# Side-chain changes in a minibinder against glycine cleavage system H protein 2

The target is mitochondrial glycine cleavage system H protein 2 from Pentapetalae.

Target sequence: MACRLFWASRVASHLRISVAQRGFSSVVLKDLKYADSHEWVKIDGNKATFGITDHAQDHLGDVVYVELPDVGHSVSQGKSFGAVESVKATSDINSPVSGKVVEVNEELTESPGLVNSSPYEQGWIIKVELSDAGEAEKLMDSDKYSKFCEEEDAKH

Starting binder sequence: SDMERRARRLRLVMEVTERQLIALARRNGKSTAEIRRRFAALLADHGAFQARVPGMSPREADRALDEFRRRLLALHEELLAKVQ

Structure prediction before any mutation:
Amino acid sequence: MACRLFWASRVASHLRISVAQRGFSSVVLKDLKYADSHEWVKIDGNKATFGITDHAQDHLGDVVYVELPDVGHSVSQGKSFGAVESVKATSDINSPVSGKVVEVNEELTESPGLVNSSPYEQGWIIKVELSDAGEAEKLMDSDKYSKFCEEEDAKH
Amino acid sequence: SDMERRARRLRLVMEVTERQLIALARRNGKSTAEIRRRFAALLADHGAFQARVPGMSPREADRALDEFRRRLLALHEELLAKVQ
């Protein structure tokens, strides 16, 4: 509850959905691409940064552990490279694009809760050098991902 | 195997959860003895399970992992209420 109100106050209002009033809506950023397994990717030239979405962290609860890959590890689109763990649940992290890991967020070793409090900023997980730039075209934009989440949540 | 990896991750979660509860109990001036005792028992049961995973079917291992997760969640909720 408190983390979602705090998080919402840090974002530009015209580009994001506020969660403060409803307590159940998740934030979806306009300039990212999304996988149906709830990973986001920010592409910058031949590099990409990944994390899990606000929707994903909310459904997991308080994250206590993040399994990180080694720098130099190769990831493939749609395949697991790590995991996010809470007391109540585990979620594999599937790579939204293929590439080689060039950076991991070492802060998550000591502060895994950054995945909850800052999923799109301080809670990033890995950065990769892309091996196939065309793979991003298979991912959802923010509008499609928001609709996907609404449909998924409506089933329960 | 996938089930062995999942078992190792769950053990790490149990260990982190215990450390977090101990830190909170100390901050609030509460005893850590019950936390340590209850987690020692859970970790012992999990260790015995972990040794058996290679000989279990994936379905059996999956069900056991779900049961250990439920035990961890219930234990966490109970002990958290006592030390807050």

All structures and binding outcomes here are computed rather than measured, and may be mistaken.

1. With R69P and L72Y, the predicted interface is likely worse than that of the starting design, which remains the reference. In binder helix 3, Arg69 forms a salt bridge with target Glu85, hydrogen-bonds to the Ser86 backbone and rests against Lys88 and Ala89, while binder Leu72 touches target Val87. The variant cannot be placed reliably. Proline lacks arginine's charge and may distort the helix, but its effect cannot be separated from that of the tyrosine.

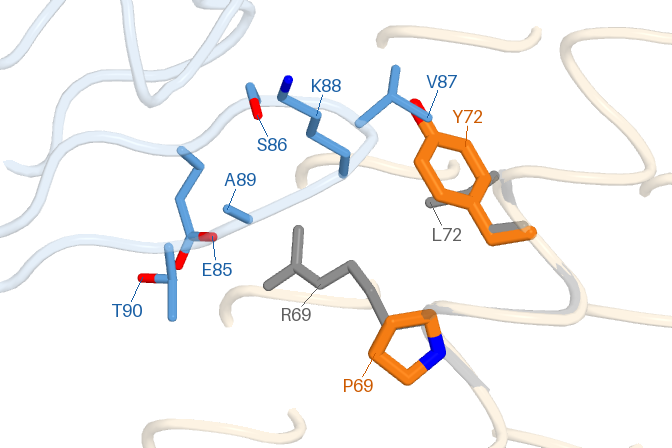
R69P and L72Y overlaid on the reference pose near target Glu85 to Thr90, with old side chains gray, new ones orange and target residues blue. In every panel, a dashed line is a polar contact in that particular model; the text goes by what most predictions agree on, which may be fewer bonds.

2. D2Y in the binder produces tighter predicted binding than the reference. Asp2, in helix 1, has no lasting contact with the target, whereas Tyr2 lies against target Asp92 and hydrogen-bonds to it. The gain plausibly comes from replacing a negative charge with a hydrogen-bond donor long enough to reach this acidic residue. D2Y is carried forward.

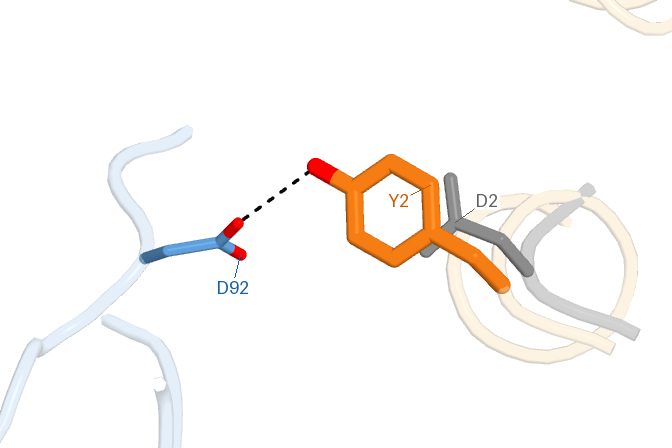
D2Y shown with target Asp92.

3. The Y2K variant, built from the new reference, is predicted to be the weaker binder. Lys2 makes no steady contact in place of the hydrogen bond and packing of Tyr2 with target Asp92. Opposite charge alone appears insufficient here, perhaps because a flexible lysine remains in solvent. Tyr2 is retained.

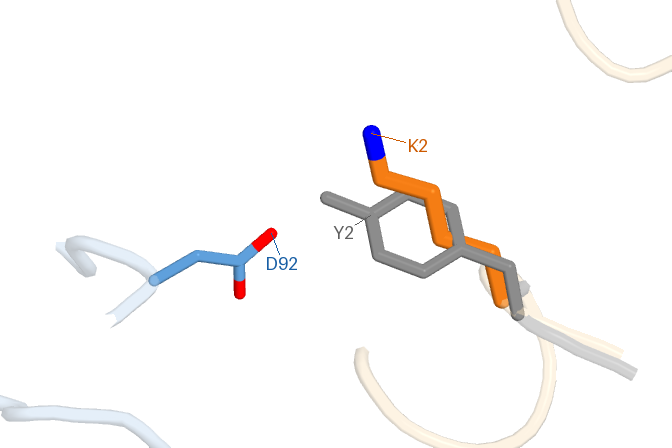
Y2K shown with target Asp92.

4. Following R5V and R9H, the modelled complex shows greatly impaired binding. In the reference, binder Arg5 pairs with target Glu67, and binder Arg9 forms salt bridges with target Glu67 and Glu85 while lying against both and Ala83. No dependable arrangement emerges for the variant. Two shorter, largely uncharged side chains probably leave these acidic strands without partners, and neither change is kept.

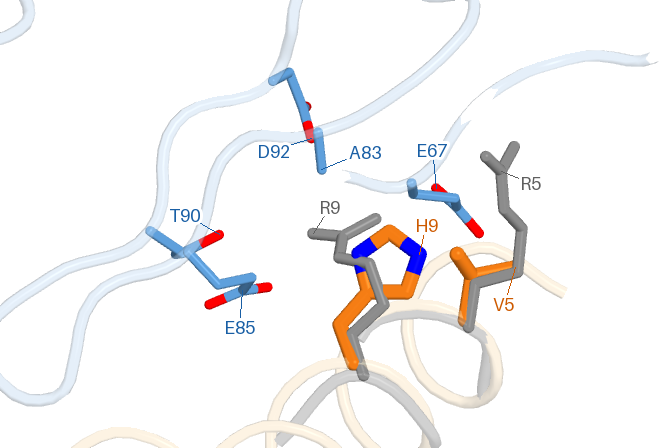
R5V and R9H overlaid on the reference pose near target Glu67, Ala83, Glu85 and Asp92.

5. The R5Q change sharply reduces predicted affinity. Binder Gln5 only grazes target Glu67, with which Arg5 forms a salt bridge. Binder Arg9 also loses its packing against target Glu67 and its salt bridge to Glu85. This suggests that Arg5 both supplies a charge and helps hold the nearby arginine in position, tasks for which a neutral amide is poorly suited. Arg5 stays.

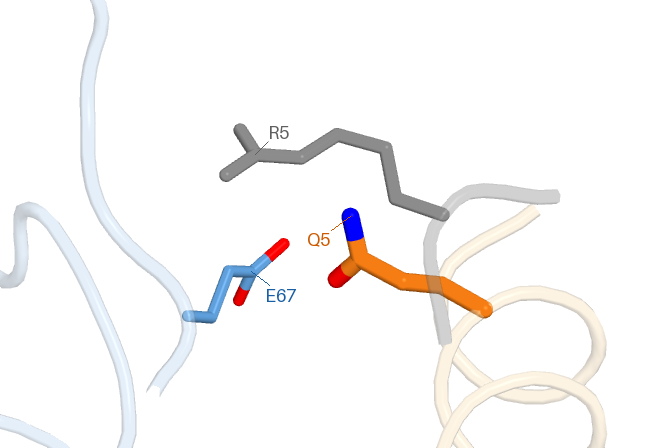
R5Q shown with target Glu67.

6. Introducing L12K and L73V into the binder increases its computed affinity. Lys12 lies against target Tyr65 as Leu12 does, and Val73 keeps the contact with target Val87 while adding one with Lys88. Lysine's hydrocarbon stem may replace leucine while bringing positive charge toward an acidic surface, and valine may fit the target loop more closely. Neither change is tested alone, and both enter the reference.

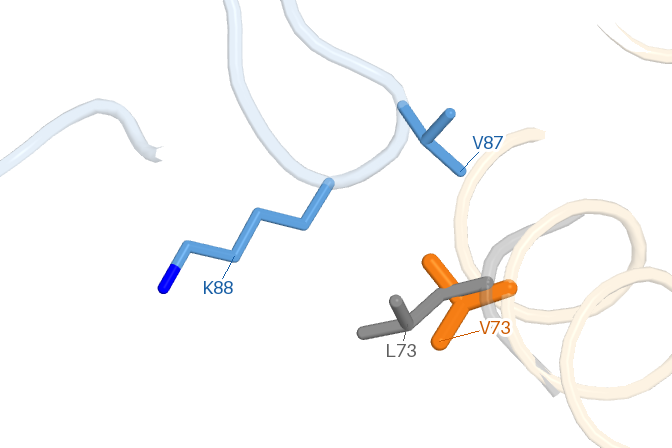
L73V shown with target Val87 and Lys88.

7. The interface predicted for R9I is likely far worse than that of the reference, where binder Arg9 forms salt bridges with target Glu67, Glu85 and Asp92. Ile9 touches target Tyr65 and Glu85 but cannot pair with a carboxylate, and binder Tyr2 also loses its hold on target Asp92. Nonpolar packing seems a poor substitute for this charged network, so Arg9 is retained.

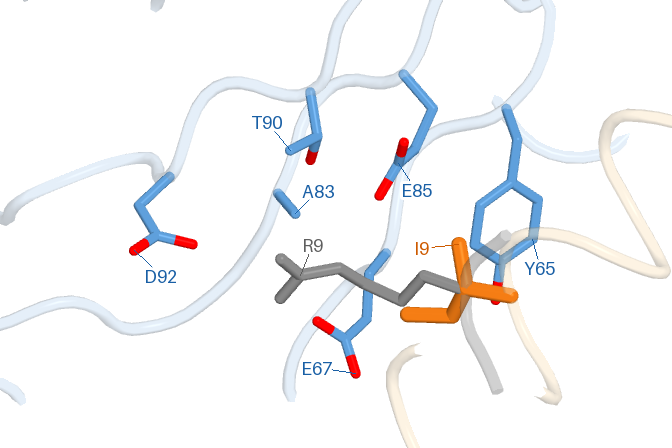
R9I shown with target Tyr65, Glu67, Glu85 and Asp92.

8. R9K with L72I produces much looser predicted binding than the reference. Both changes preserve chemical class, yet the variant has no trustworthy placement. Lysine may be unable to span target Glu67, Glu85 and Asp92 as the broad guanidinium group of Arg9 does, or isoleucine may fit target Val87 less well than Leu72. Either could be responsible, and both are set aside.

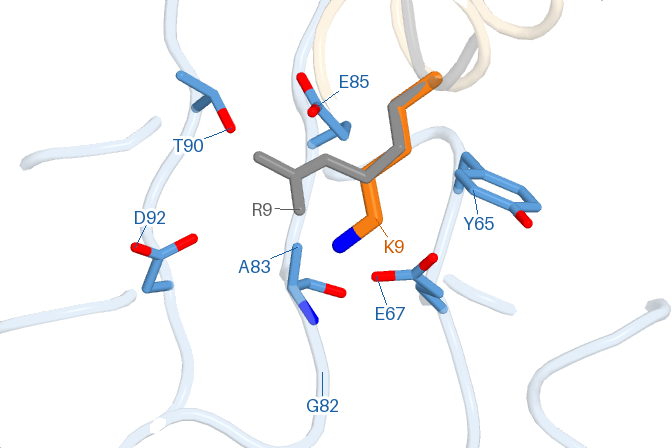
R9K overlaid on the reference pose near target Glu67, Ala83, Glu85 and Asp92.

9. The Y2E variant is expected to be a weaker binder than the reference. Glu2 gives up the tyrosine's hydrogen bond and packing with target Asp92 and places a negative charge close to that carboxylate. Repulsion probably adds to the cost of the lost contacts. The reference is unchanged.

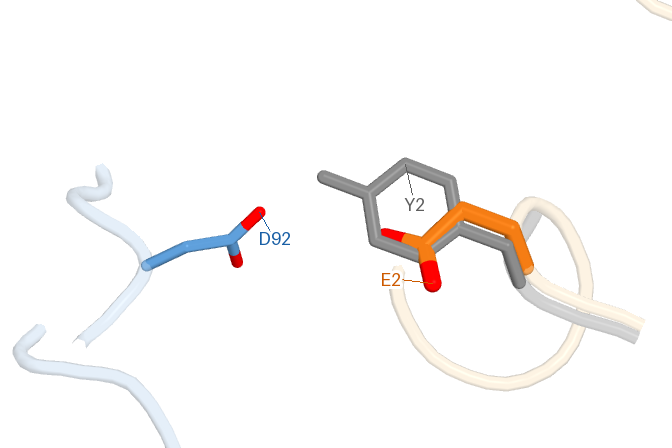
Y2E shown with target Asp92.

10. Following L72R, the complex shows severely impaired binding in the prediction. Binder Leu72 rests on Val87 in the target loop, whereas the arginine variant cannot be positioned with confidence. A long, charged side chain presumably suits this nonpolar contact poorly, however useful arginine is opposite the target's acidic residues. Leu72 stays.

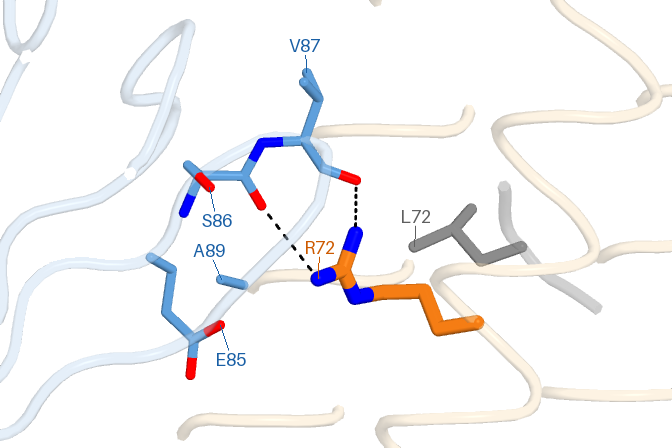
L72R shown with target Glu85, Ser86, Val87 and Ala89.

11. The Q20W change reduces modelled affinity. Binder Gln20, in helix 1, only brushes target Val64, while Trp20 settles against it. The contacts do not explain the loss, but they illustrate that added nonpolar contact need not improve a design. Gln20 is retained.

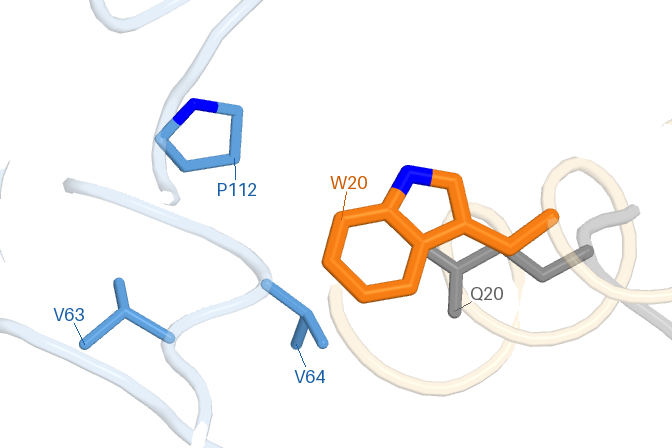
Q20W shown with target Val63, Val64 and Pro112.

12. Introducing Y2F into the binder decreases its predicted affinity. Phe2 keeps the aromatic ring but has no persistent contact with the target, and new packing between binder Arg5 and target Glu67 does not compensate. Since only the hydroxyl is removed, the hydrogen bond from Tyr2 to target Asp92 is probably what holds the ring in place. The reference keeps tyrosine.

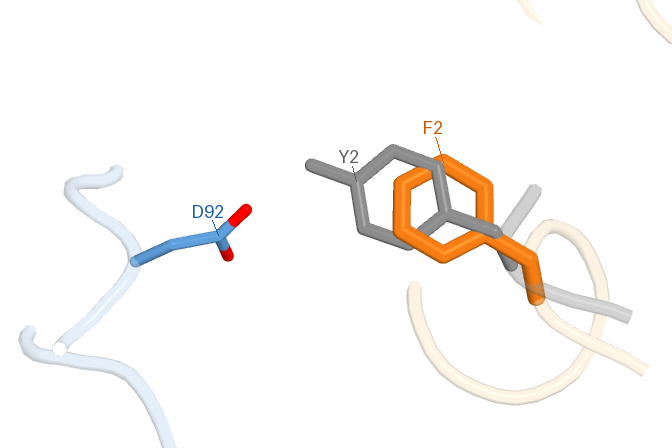
Y2F shown with target Asp92.

13. With V16F and L72A, the computed interface is likely far worse than that of the reference. Binder Val16 and Leu72 cover target Val64 and Val87, respectively, but the variant's position is too uncertain to assign contacts. Phenylalanine may crowd the first site, and alanine may leave a gap at the second. Their effects are not separated, and neither is adopted.

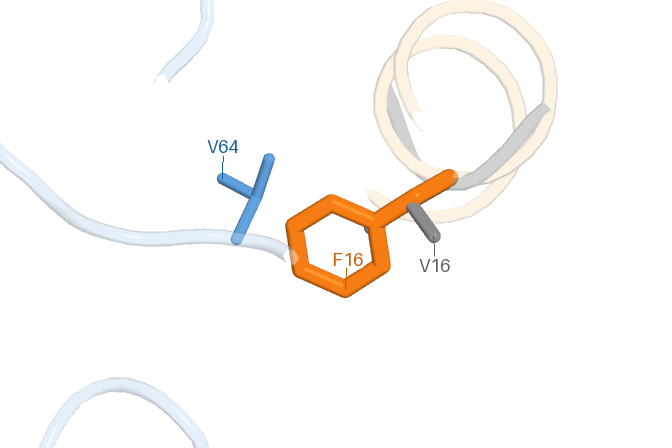
V16F overlaid on the reference pose near target Val64.

14. R69Y with H76F produces much looser modelled binding than the reference. Binder Arg69 pairs with target Glu85, hydrogen-bonds to the backbone of Ser86 and Val87, and lies along Lys88 and Ala89; binder His76 touches target Val87. The variant yields no reliable complex. Loss of the arginine's polar network is a plausible cause, consistent with variant 1, although a second change is present in both cases. The reference stands.

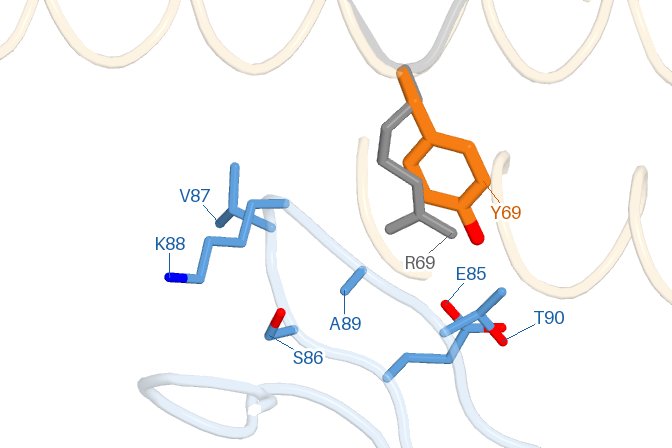
R69Y overlaid on the reference pose near target Glu85 to Thr90.

15. The variant carrying Y2N and V73M is predicted to bind more weakly than the reference. Binder Met73 touches target Val87 and Lys88, as Val73 does, while Asn2 loses the tyrosine's contacts with target Asp92. Asparagine can donate a hydrogen bond but may be too short to do so here. A cost from methionine cannot be excluded, and both changes are dropped.

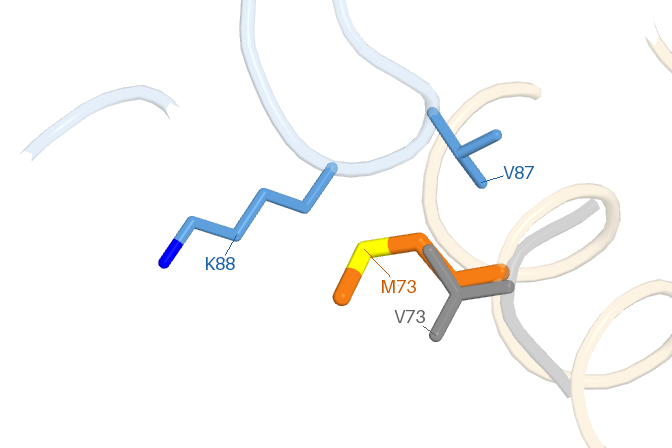
V73M shown with target Val87 and Lys88.

16. Following L72Y alone, the complex shows greatly impaired predicted binding. The contact of binder Leu72 with target Val87 gives way to an uncertain arrangement of the two proteins. Tyrosine is thus harmful in this reference without the proline of variant 1. Together with L72R, this suggests a site with little tolerance for larger, more polar side chains. Leu72 is retained.

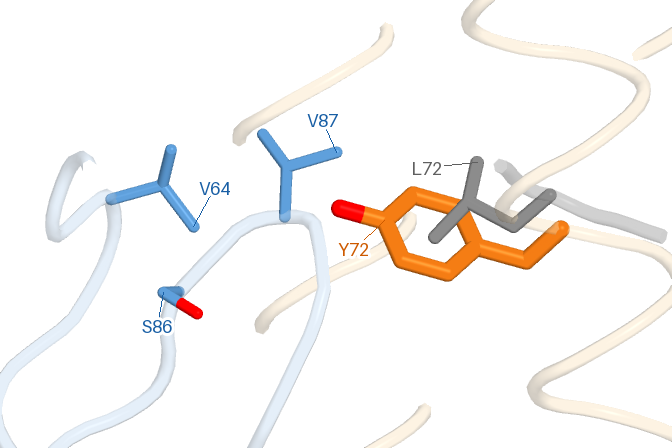
L72Y shown with target Val64, Ser86 and Val87.

17. The paired changes R9A and V73E strongly reduce expected affinity. Binder Ala9 touches only target Tyr65, forfeiting the salt bridges to Glu67, Glu85 and Asp92, and binder Tyr2 no longer rests against target Asp92. Binder Glu73 still contacts target Val87 and Lys88. The resemblance to R9I points to the missing arginine, although a charge beside Val87 may also contribute. Neither change is kept.

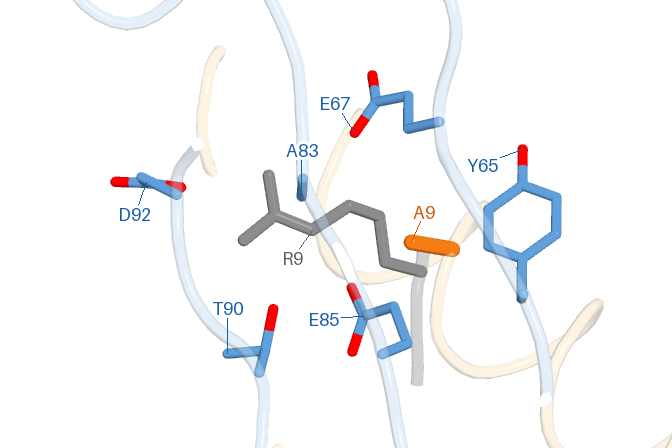
R9A shown with target Tyr65, Glu67, Glu85 and Asp92.

18. Introducing V16I into the binder increases its predicted affinity. Val16 contacts target Val64, whereas Ile16 reaches both Val64 and Tyr65. The extra carbon appears to extend packing across this nonpolar patch while preserving valine's branched shape, without the bulk of the phenylalanine in variant 13. V16I is carried forward.

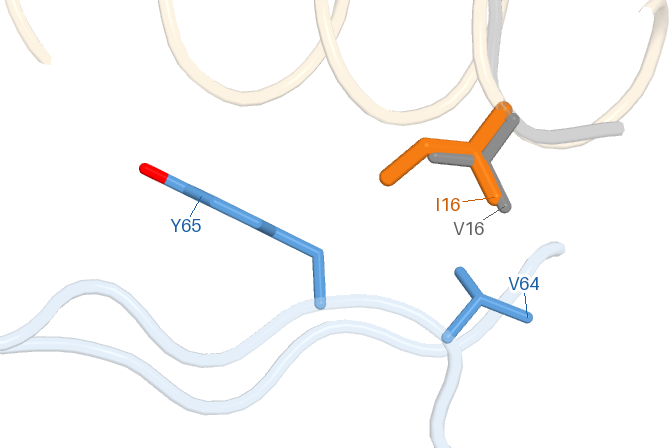
V16I shown with target Val64 and Tyr65.

The best design overall is variant 18, which combines D2Y, L12K, V16I and L73V. Its predicted binding is far better than that of the starting design, and its interface is modelled with confidence.

Final binder sequence: SYMERRARRLRKVMEITERQLIALARRNGKSTAEIRRRFAALLADHGAFQARVPGMSPREADRALDEFRRRLVALHEELLAKVQ

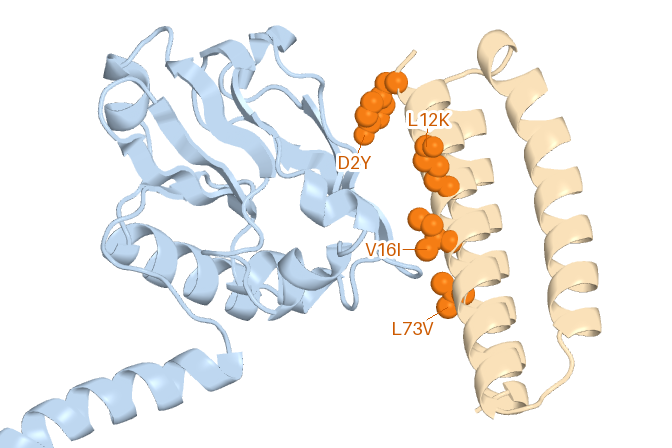
The final complex, with the target pale blue, the binder pale orange and side chains that differ from the start as orange spheres.

The predictions favor a binder that meets the target's acidic strands with arginines from helix 1. In the final design, binder Arg5 pairs with target Glu67, and binder Arg9 bridges target Glu67, Glu85 and Asp92 while hydrogen-bonding to Thr90. The neutral replacements tried alone at these positions both carry a large predicted cost. At binder position 2, tyrosine is preferred, apparently because it combines reach, a packing surface and a hydroxyl for target Asp92. Further along the helix, moderately sized side chains cover target Val64 and Tyr65: binder Val13, Ile16 and, at position 12, either lysine or leucine.

On helix 3, the favored arrangement holds the target loop from Ser86 to Ala89. Binder Arg69 engages its backbone and the adjacent Glu85, while binder Leu72, Val73 and His76 gather around target Val87. The evidence is most direct for Leu72, since the other positions are changed only in pairs.

The predictions disfavor removing the interface arginines, placing an acid at binder position 2, and putting arginine or tyrosine at position 72 or tryptophan at position 20. They favor preserving the charged network and adjusting the nonpolar contacts around it in small steps.